A binder for this site on bacterial carbon monoxide dehydrogenase faces a mixed surface, where helices and loops place greasy side chains right beside charged and polar ones. It must cover the former without burying the latter unpartnered. The starting design is a 77-residue minibinder with three helices. All structures and outcomes here come from computation, and none has been measured.

Target sequence: MRIAISGKGGTGKTTLSAALAGCYAVNGRKVLAIDADPDGNLANAIGIPQTLAAQIVPVSSMKKLIEERTGTSKDVSGFFKLNPVVGDLLDKFGVLFNGIRFLSIGTVEKGAGGCMCPANILLRNLIQYLLLDKDEGVLIMDMDAGIEHLGRATVRCVNALVVVVEPGQRSVQTARSVERLARDIGIKDILVVCNKIRSPHEYSILTNSLQGLKILGYIPYNEELIEQDLLGKGIVDNPKLRIDIMKIKTALERQVSLTDEQGQTLSLPIQYP

Starting binder: LAPEIEDVLLELNDLAVTINFYYEKGDRRKARWFLRQFEKVFRKNERLVAKSDDPEHHAWYRFFRRFLIEMTRELSQ

Computed backbone of the complex, before any changes:
Amino acid sequence: MRIAISGKGGTGKTTLSAALAGCYAVNGRKVLAIDADPDGNLANAIGIPQTLAAQIVPVSSMKKLIEERTGTSKDVSGFFKLNPVVGDLLDKFGVLFNGIRFLSIGTVEKGAGGCMCPANILLRNLIQYLLLDKDEGVLIMDMDAGIEHLGRATVRCVNALVVVVEPGQRSVQTARSVERLARDIGIKDILVVCNKIRSPHEYSILTNSLQGLKILGYIPYNEELIEQDLLGKGIVDNPKLRIDIMKIKTALERQVSLTDEQGQTLSLPIQYP
Amino acid sequence: LAPEIEDVLLELNDLAVTINFYYEKGDRRKARWFLRQFEKVFRKNERLVAKSDDPEHHAWYRFFRRFLIEMTRELSQ
């Protein structure tokens, strides 16, 4: 199962990503957690010790690696066997912690340098490879609101795109922007998780602003999570969060199953006949 | 013009990665299916890319043309 998670910075999308990864790992699933957000801190959120997390380098920052894999791989047969040479990067740079395999991918600046720059090609090839490698594991990808790591061909490998929103018009506007970007690349429906909900009234106002979007559920405002984050502690062990995440996980799994049974009518890839 | 061409090049690259993945796994049926999608995108956009003033666009299209020829040969068993 391949889940992409997006949202405006500060909404708690990284909290959702880490908590889902933790839930699947505790249930004995193979878990791949990918940090594809330049502002994200997914490593700390899963509970990777800060001394180890500080040593994790995003693939996008590895200039020599990028040059070697994109500049010296000119063999004509490279696309058959040697190009793209990304299949080893998870093993080389992935960090295993508490049953979660973590990889920091990072992003590439969207300058005038174009989409075909060496760094962007390497990152896209790596993401495509990881999405295609559908072993029995769960992949959770934490992205920014631009969803720039997804494209028309890569979106076929994603089972769901989840957007985290919080109360506030800027967060709702960002979710609508993600909906438009997702539609442009072939995702018909996004799924929404409402975070930091303080009351039923606040939830009702937020869901009214989100009309036409499928809402999986909500996560109540949790002062303990804020304190745990300030103290540099992982959030996976918070009991209240675990209960709320289990409800969201169940809703997510049901939604993915319904899409598969109904002949892949949403953004899911066409199955081989 | 240039953003449209770059979108085409990215789609062809993503398809090439997918074809190579299934080819290396021995799933020749899936590799052929994605190769047909690659060829459709490649042929549909040849004229658009030919109009580009950017030599890197032409270099990428030469590379994808070679990929199409070689993978077609490899999968035509």

Each variant is built on, and compared with, the best design so far, called the working design. Swapped residues always belong to the binder.

## Variant 1: helices 1 and 3

The swaps are E24→W, F63→M, E70→Y and E74→R. Binder F63 and E70 rest against target F79 and F80, respectively, while E24 and E74 have no lasting contact. Relative to the working design, the variant is predicted to be a roughly equivalent binder, and it is not kept. None of the new side chains holds onto the target, which suggests that the two lost contacts contribute little.

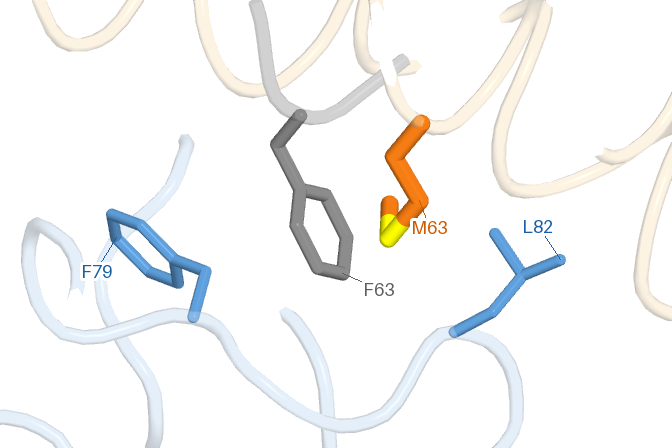
F63→M near target F79 and L82, with the old side chain gray, the new one orange and target residues blue. In every panel, a dashed line is a polar contact in that particular model; the description keeps to bonds found in a majority of the models.

## Variant 2: position 63

F63→Q alone replaces the helix 3 ring that lies against target F79. Predicted binding is enhanced, and this becomes the working design. Glutamine retains F79 and also reaches target L82. Its slimmer, partly polar side chain may suit the edge of this loop better than a rigid ring.

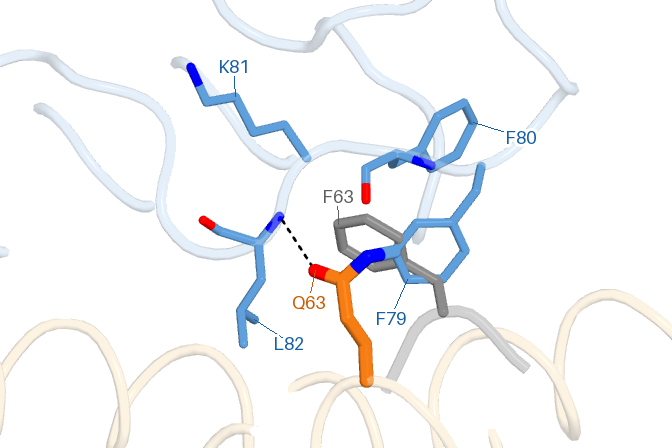
F63→Q beside target F79, F80, K81 and L82.

## Variant 3: along helix 1

L10→V, D14→E and F21→M come together. Binder L10 touches target C115, M116 and R124; D14 forms a salt bridge with target R124 and a backbone hydrogen bond with Q128; F21 meets target Y129, L132 and D133. The variant is expected to bind far more weakly than the working design and is dropped. No reliable placement emerges. Although each swap is conservative, changing the reach or shape of all three may spoil a close fit.

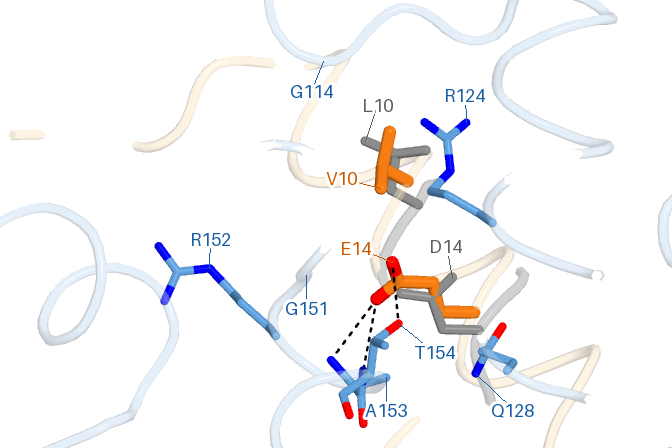
D14→E and L10→V near target G114, R124, Q128 and A153.

## Variant 4: helices 1 and 2

The swaps are D14→P, N20→Q, F21→A and R36→M. Binder D14 pairs with target R124, F21 covers target Y129 and L132, N20 grazes target N83, and R36 has no regular partner. With these changes, the binder is predicted to bind much worse, so they are discarded. The complex is too uncertain to read. Proline removes a charge and tends to disrupt helices, while alanine leaves the ring's space empty; either could be responsible.

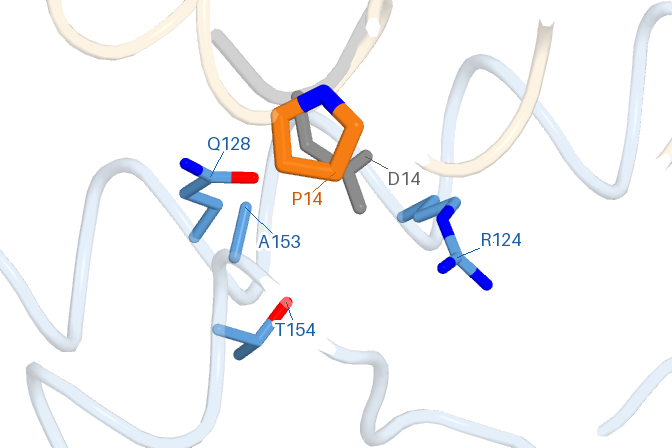
D14→P, overlaid on the earlier pose, with target R124, Q128, A153 and T154.

## Variant 5: all three helices

This variant combines L9→A, D14→E, F34→H and W60→R. Binder L9 touches target M116, D14 pairs with target R124, F34 meets target L268, and W60 lies against target F80, M116 and I121. The computed verdict is a large loss, and nothing is kept. There is no dependable binding geometry. Less nonpolar cover around M116 is a plausible cause, though the repeated D14→E is also suspect.

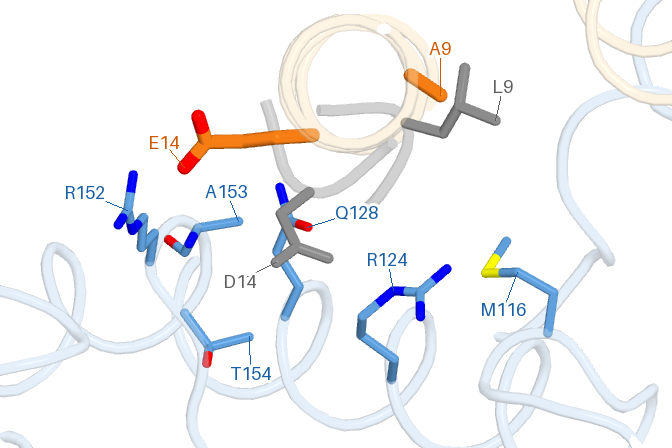
D14→E and L9→A near target M116, R124, Q128 and A153.

## Variant 6: position 21

F21→L alone changes the ring that contacts target Y129, L132 and D133. In the model, the variant associates less readily than the working design, which stays. Leucine keeps Y129 and L132 and trades D133 for target Q128. Binder D14 and K25 gain hydrogen bonds to target Q128 and the L132 backbone, while binder W33 loses target P269. The added bonds do not compensate, suggesting that a broad, flat ring fits here better than a branched chain.

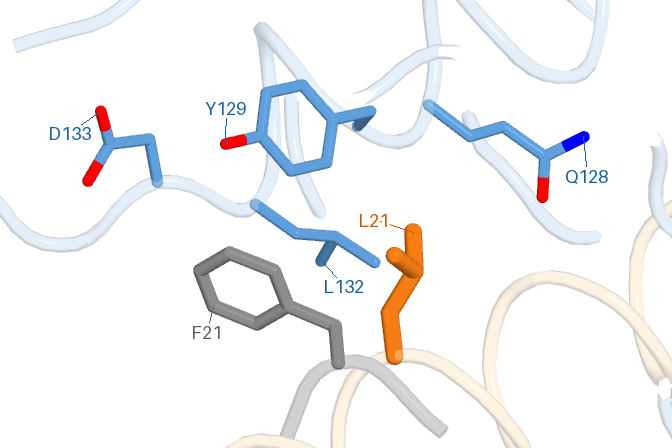
F21→L among target Q128, Y129, L132 and D133.

## Variant 7: three phenylalanines

The swaps are F21→K, F64→I and F67→Y. Binder F21 covers target Y129 and L132, F67 touches target L82, and F64 has no consistent contact. Relative to the working design, these make a much poorer predicted binder and are set aside. No convincing pose is found. Lysine probably covers the nonpolar patch badly, but the helix 3 swaps may contribute too.

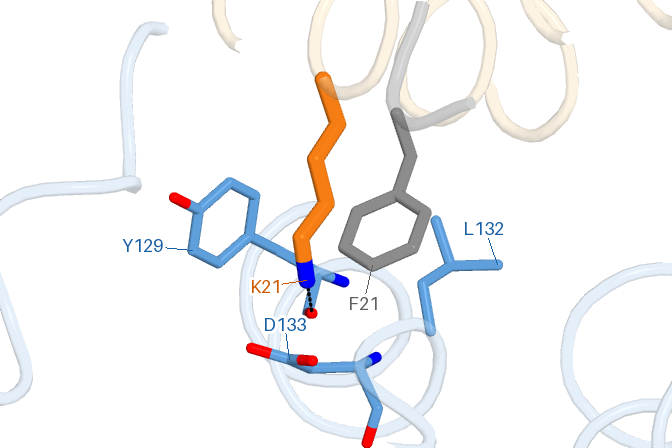
F21→K beside target Y129, L132 and D133.

## Variant 8: early helix 1 and helix 3

Here E6→Q and L9→F join F64→D and F67→L. Binder E6 brushes target C115 and M116, L9 rests on M116, F67 meets target L82, and F64 stays clear of the target. Modelled binding is sharply diminished, and the variant is dropped. Its position on the target is unresolved. Aspartate at 64 might disturb the binder's own packing, but there are no contacts to explain the result.

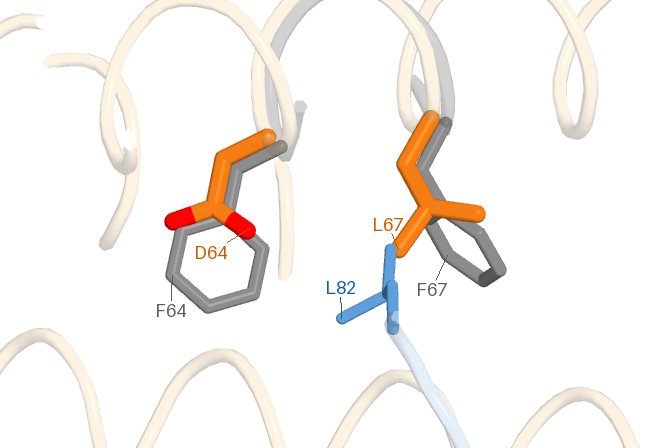
F67→L and F64→D, overlaid on the earlier pose, near target L82.

## Variant 9: four nonpolar positions

The swaps are L9→Q, A16→L, V17→F and W60→F. Binder L9 touches target M116, V17 meets target N125 and Q128, and W60 contacts target F80, M116 and I121; A16 has no firm partner. This variant is expected to bind more strongly, and it becomes the working design.

Binder F17 keeps valine's partners and extends to target V86, Y129 and L132. Binder L16 reaches target N83, Q9 retains M116, and F60 lies against target F80, L82 and M116. Binder E11 gains a salt bridge to target R152, although N13 loses its hydrogen bond to target N125 and F21 leaves target D133. Better filling of the space between target helix and loop is a likely explanation, but no swap can be credited alone.

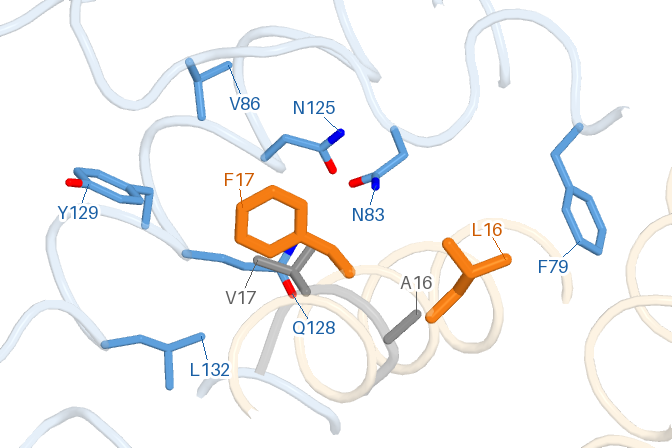
V17→F and A16→L near target N83, V86, N125, Q128 and Y129.

## Variant 10: mid-helix 1 and position 63

L15→M, L16→R, F21→R and Q63→T are tried together. Binder L15 touches target A153, L16 target N83, F21 target Y129 and L132, and Q63 target F79. If these swaps are made, predicted binding is far worse, so none is retained. The model cannot place the binder with confidence. Two arginines in formerly nonpolar contacts may be costly to strip of water.

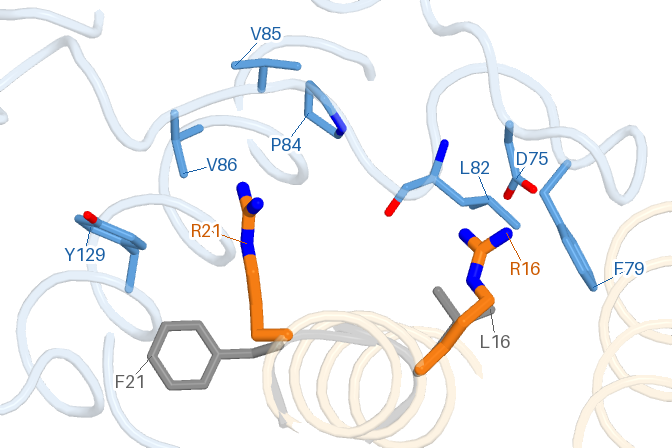
F21→R and L16→R, overlaid on the earlier pose, near target F79, L82, V86 and Y129.

## Variant 11: around the periphery

The swaps are E6→L, F34→L, R36→K and F64→R. Binder E6 contacts target G114 and F34 target R156, while R36 skims target P273 and F64 skims target L82 and M116. The predicted verdict is a heavy loss, and the working design stands. No trustworthy complex results. These modest contacts hardly explain so large an effect; the phenylalanines may also support the binder's fold.

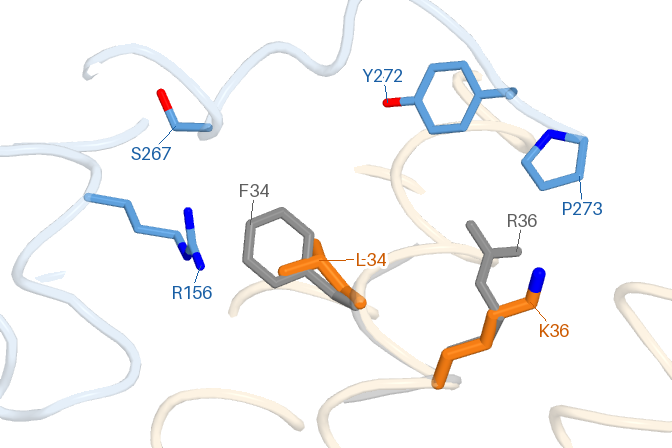
F34→L and R36→K, overlaid on the earlier pose, near target R156, Y272 and P273.

## Variant 12: positions 6, 18 and 59

This variant carries E6→T, T18→I and A59→R. Binder E6 touches target G114, T18 hydrogen-bonds to target Q128 and contacts L132, and A59 has no stable contact. It is predicted to associate more readily and becomes the working design.

Binder I18 gives up the hydrogen bond and spans target L132 and A153. Binder T6 meets target C115, and R59 only brushes target G78. Binder N13 gains a hydrogen bond to the target L82 backbone, while E11 loses its salt bridge and F17 leaves target L132. Isoleucine plausibly suits its nonpolar neighbors, though its effect is not isolated.

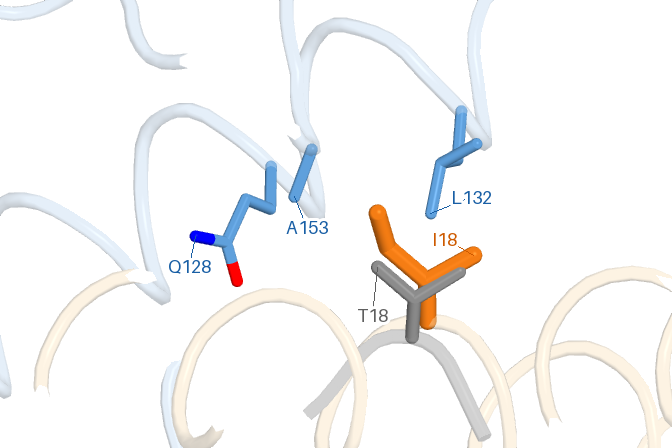
T18→I beside target Q128, L132 and A153.

## Variant 13: positions 6, 17, 60 and 63

The swaps are T6→E, F17→V, F60→W and Q63→L. Binder T6 touches target C115, F17 spans target N83, V86, N125, Q128 and Y129, F60 meets target F80, L82 and M116, and Q63 skims that same F80 loop. Relative to the working design, the variant is a far poorer predicted binder and is rejected. The binder shifts: V17 keeps only Q128, W60 only M116, and E6 loses contact. Binder L63 settles against target F79, F80 and M116, which apparently cannot offset these losses.

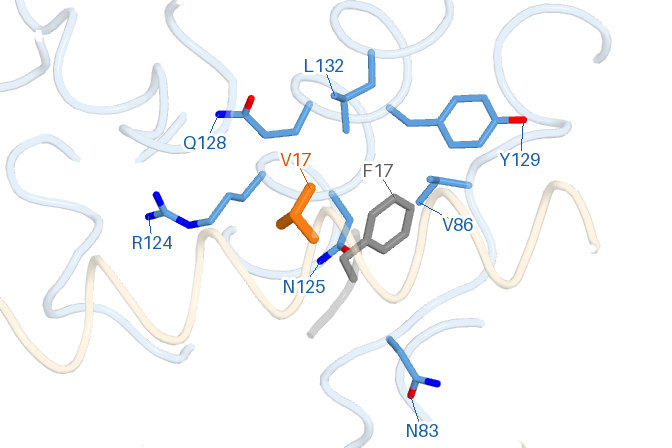
F17→V near target N83, V86, N125, Q128 and Y129.

## Variant 14: starting residues revisited

L16→A, F17→V, I18→T and F60→W all restore original residues. Binder L16 and F17 share target N83, I18 spans target L132 and A153, and F60 contacts target F80, L82 and M116. Computed binding is greatly diminished, and the swaps are not kept. In a displaced pose, A16 retains N83 and T18 regains its bond to target Q128, but V17 misses the target loop and W60 keeps only L82. The smaller helix 1 side chains probably leave the site underfilled.

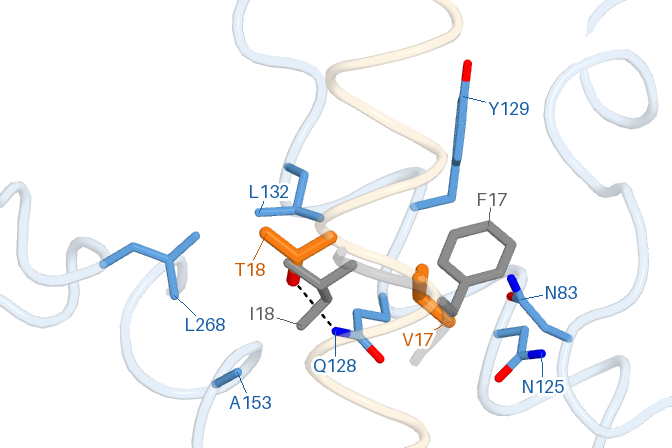
F17→V and I18→T near target N83, N125, Q128, L132 and A153.

## Variant 15: positions 18, 30, 33 and 63

The swaps are I18→M, K30→L, W33→F and Q63→N. Binder I18 touches target L132 and A153, W33 meets target R156 and I270, Q63 grazes the target's F80 loop, and K30 has no fixed partner. The variant is expected to bind much more weakly and is dropped. The pose moves. M18 keeps isoleucine's partners and L30 finds none, while F33 trades R156 for target P269 and N63 barely reaches target L82. Losing tryptophan's broad face against arginine may matter, as may binder N13 and F60 both letting go of L82.

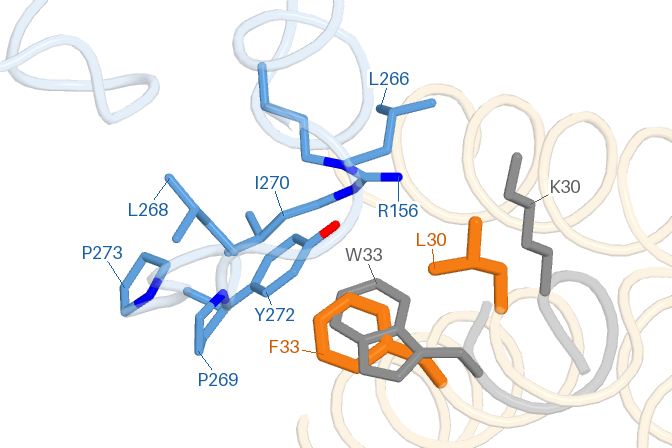
W33→F and K30→L near target R156, P269, I270 and Y272.

## Variant 16: four phenylalanines

This variant combines F17→V, F21→L, F34→M and F64→Y. Binder F17 and F21 share target Y129, F34 brushes target A153 and Y272, and F64 rests on target L82. With these swaps, the binder is predicted to bind far worse, and they are discarded. As the binder repositions, V17 keeps only target N125 and Q128, L21 adds Q128, and M34 and Y64 make glancing contacts. Binder F60 loses target L82 and M116. The decline exceeds that for F21→L alone, consistent with an added cost of shrinking position 17.

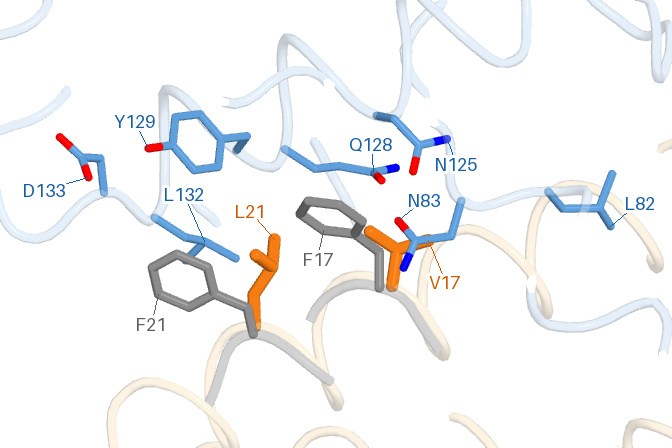
F17→V and F21→L near target N83, N125, Q128, Y129 and L132.

## Variant 17: positions 9, 10 and 29

The swaps are Q9→F, L10→D and R29→H. Binder Q9 touches target M116, L10 contacts target C115, M116 and R124, and R29 meets target P273. The modelled verdict is a large loss, so the working design is unchanged. F9 retains M116, and H29 moves to target Y272. D10 hydrogen-bonds to target N120 and still touches R124, but leaves C115 and M116. A new polar bond seems a poor exchange for that nonpolar cover, although the other swaps may share the blame.

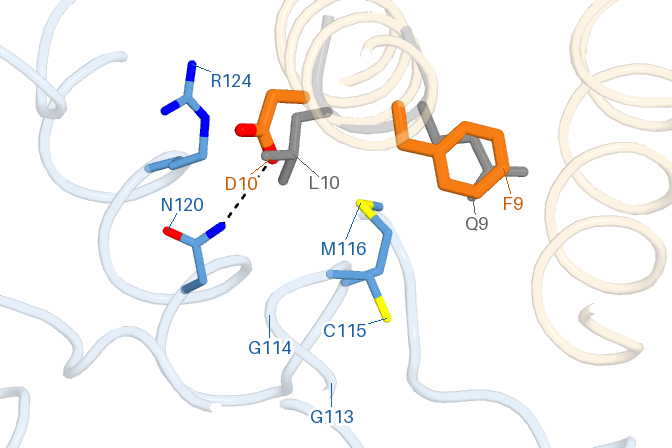
L10→D and Q9→F near target C115, M116, N120 and R124.

## What this target asks of a binder

The best design is variant 12, which carries E6→T, L9→Q, A16→L, V17→F, T18→I, A59→R, W60→F and F63→Q. It is predicted to bind far better than the start, with a confidently modelled interface.

Final binder: LAPEITDVQLELNDLLFIINFYYEKGDRRKARWFLRQFEKVFRKNERLVAKSDDPEHHRFYRQFRRFLIEMTRELSQ

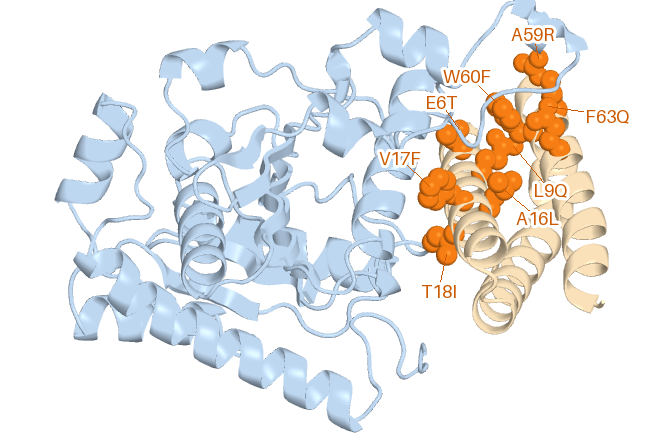
The whole final complex, with the target pale blue, the binder pale orange and side chains changed from the start as orange spheres.

The predictions favor an interface carried by the binder's helix 1. Phenylalanines at 17 and 21 flank target Y129, with F17 reaching the loop at N83 and V86. Nonpolar side chains surround them: binder L10 on target C115 and M116, L16 on target N83, and I18 on target L132 and A153. Polar residues have defined partners, with binder D14 engaging target R124 and Q128, and binder N13 bonding to target N125 and the L82 backbone. From the other helices, binder W33 meets target R156 and I270, and F60 covers target F80, L82 and M116. Glutamine is favored over phenylalanine at 63.

The predictions argue against shrinking the rings at 17 and 21, replacing D14, or putting charge at 10, 16, 21 or 64. Only the preferences at 21 and 63 rest on single swaps; the rest are inferred from combinations. Across these models, close nonpolar fit appears to count for more than an extra hydrogen bond.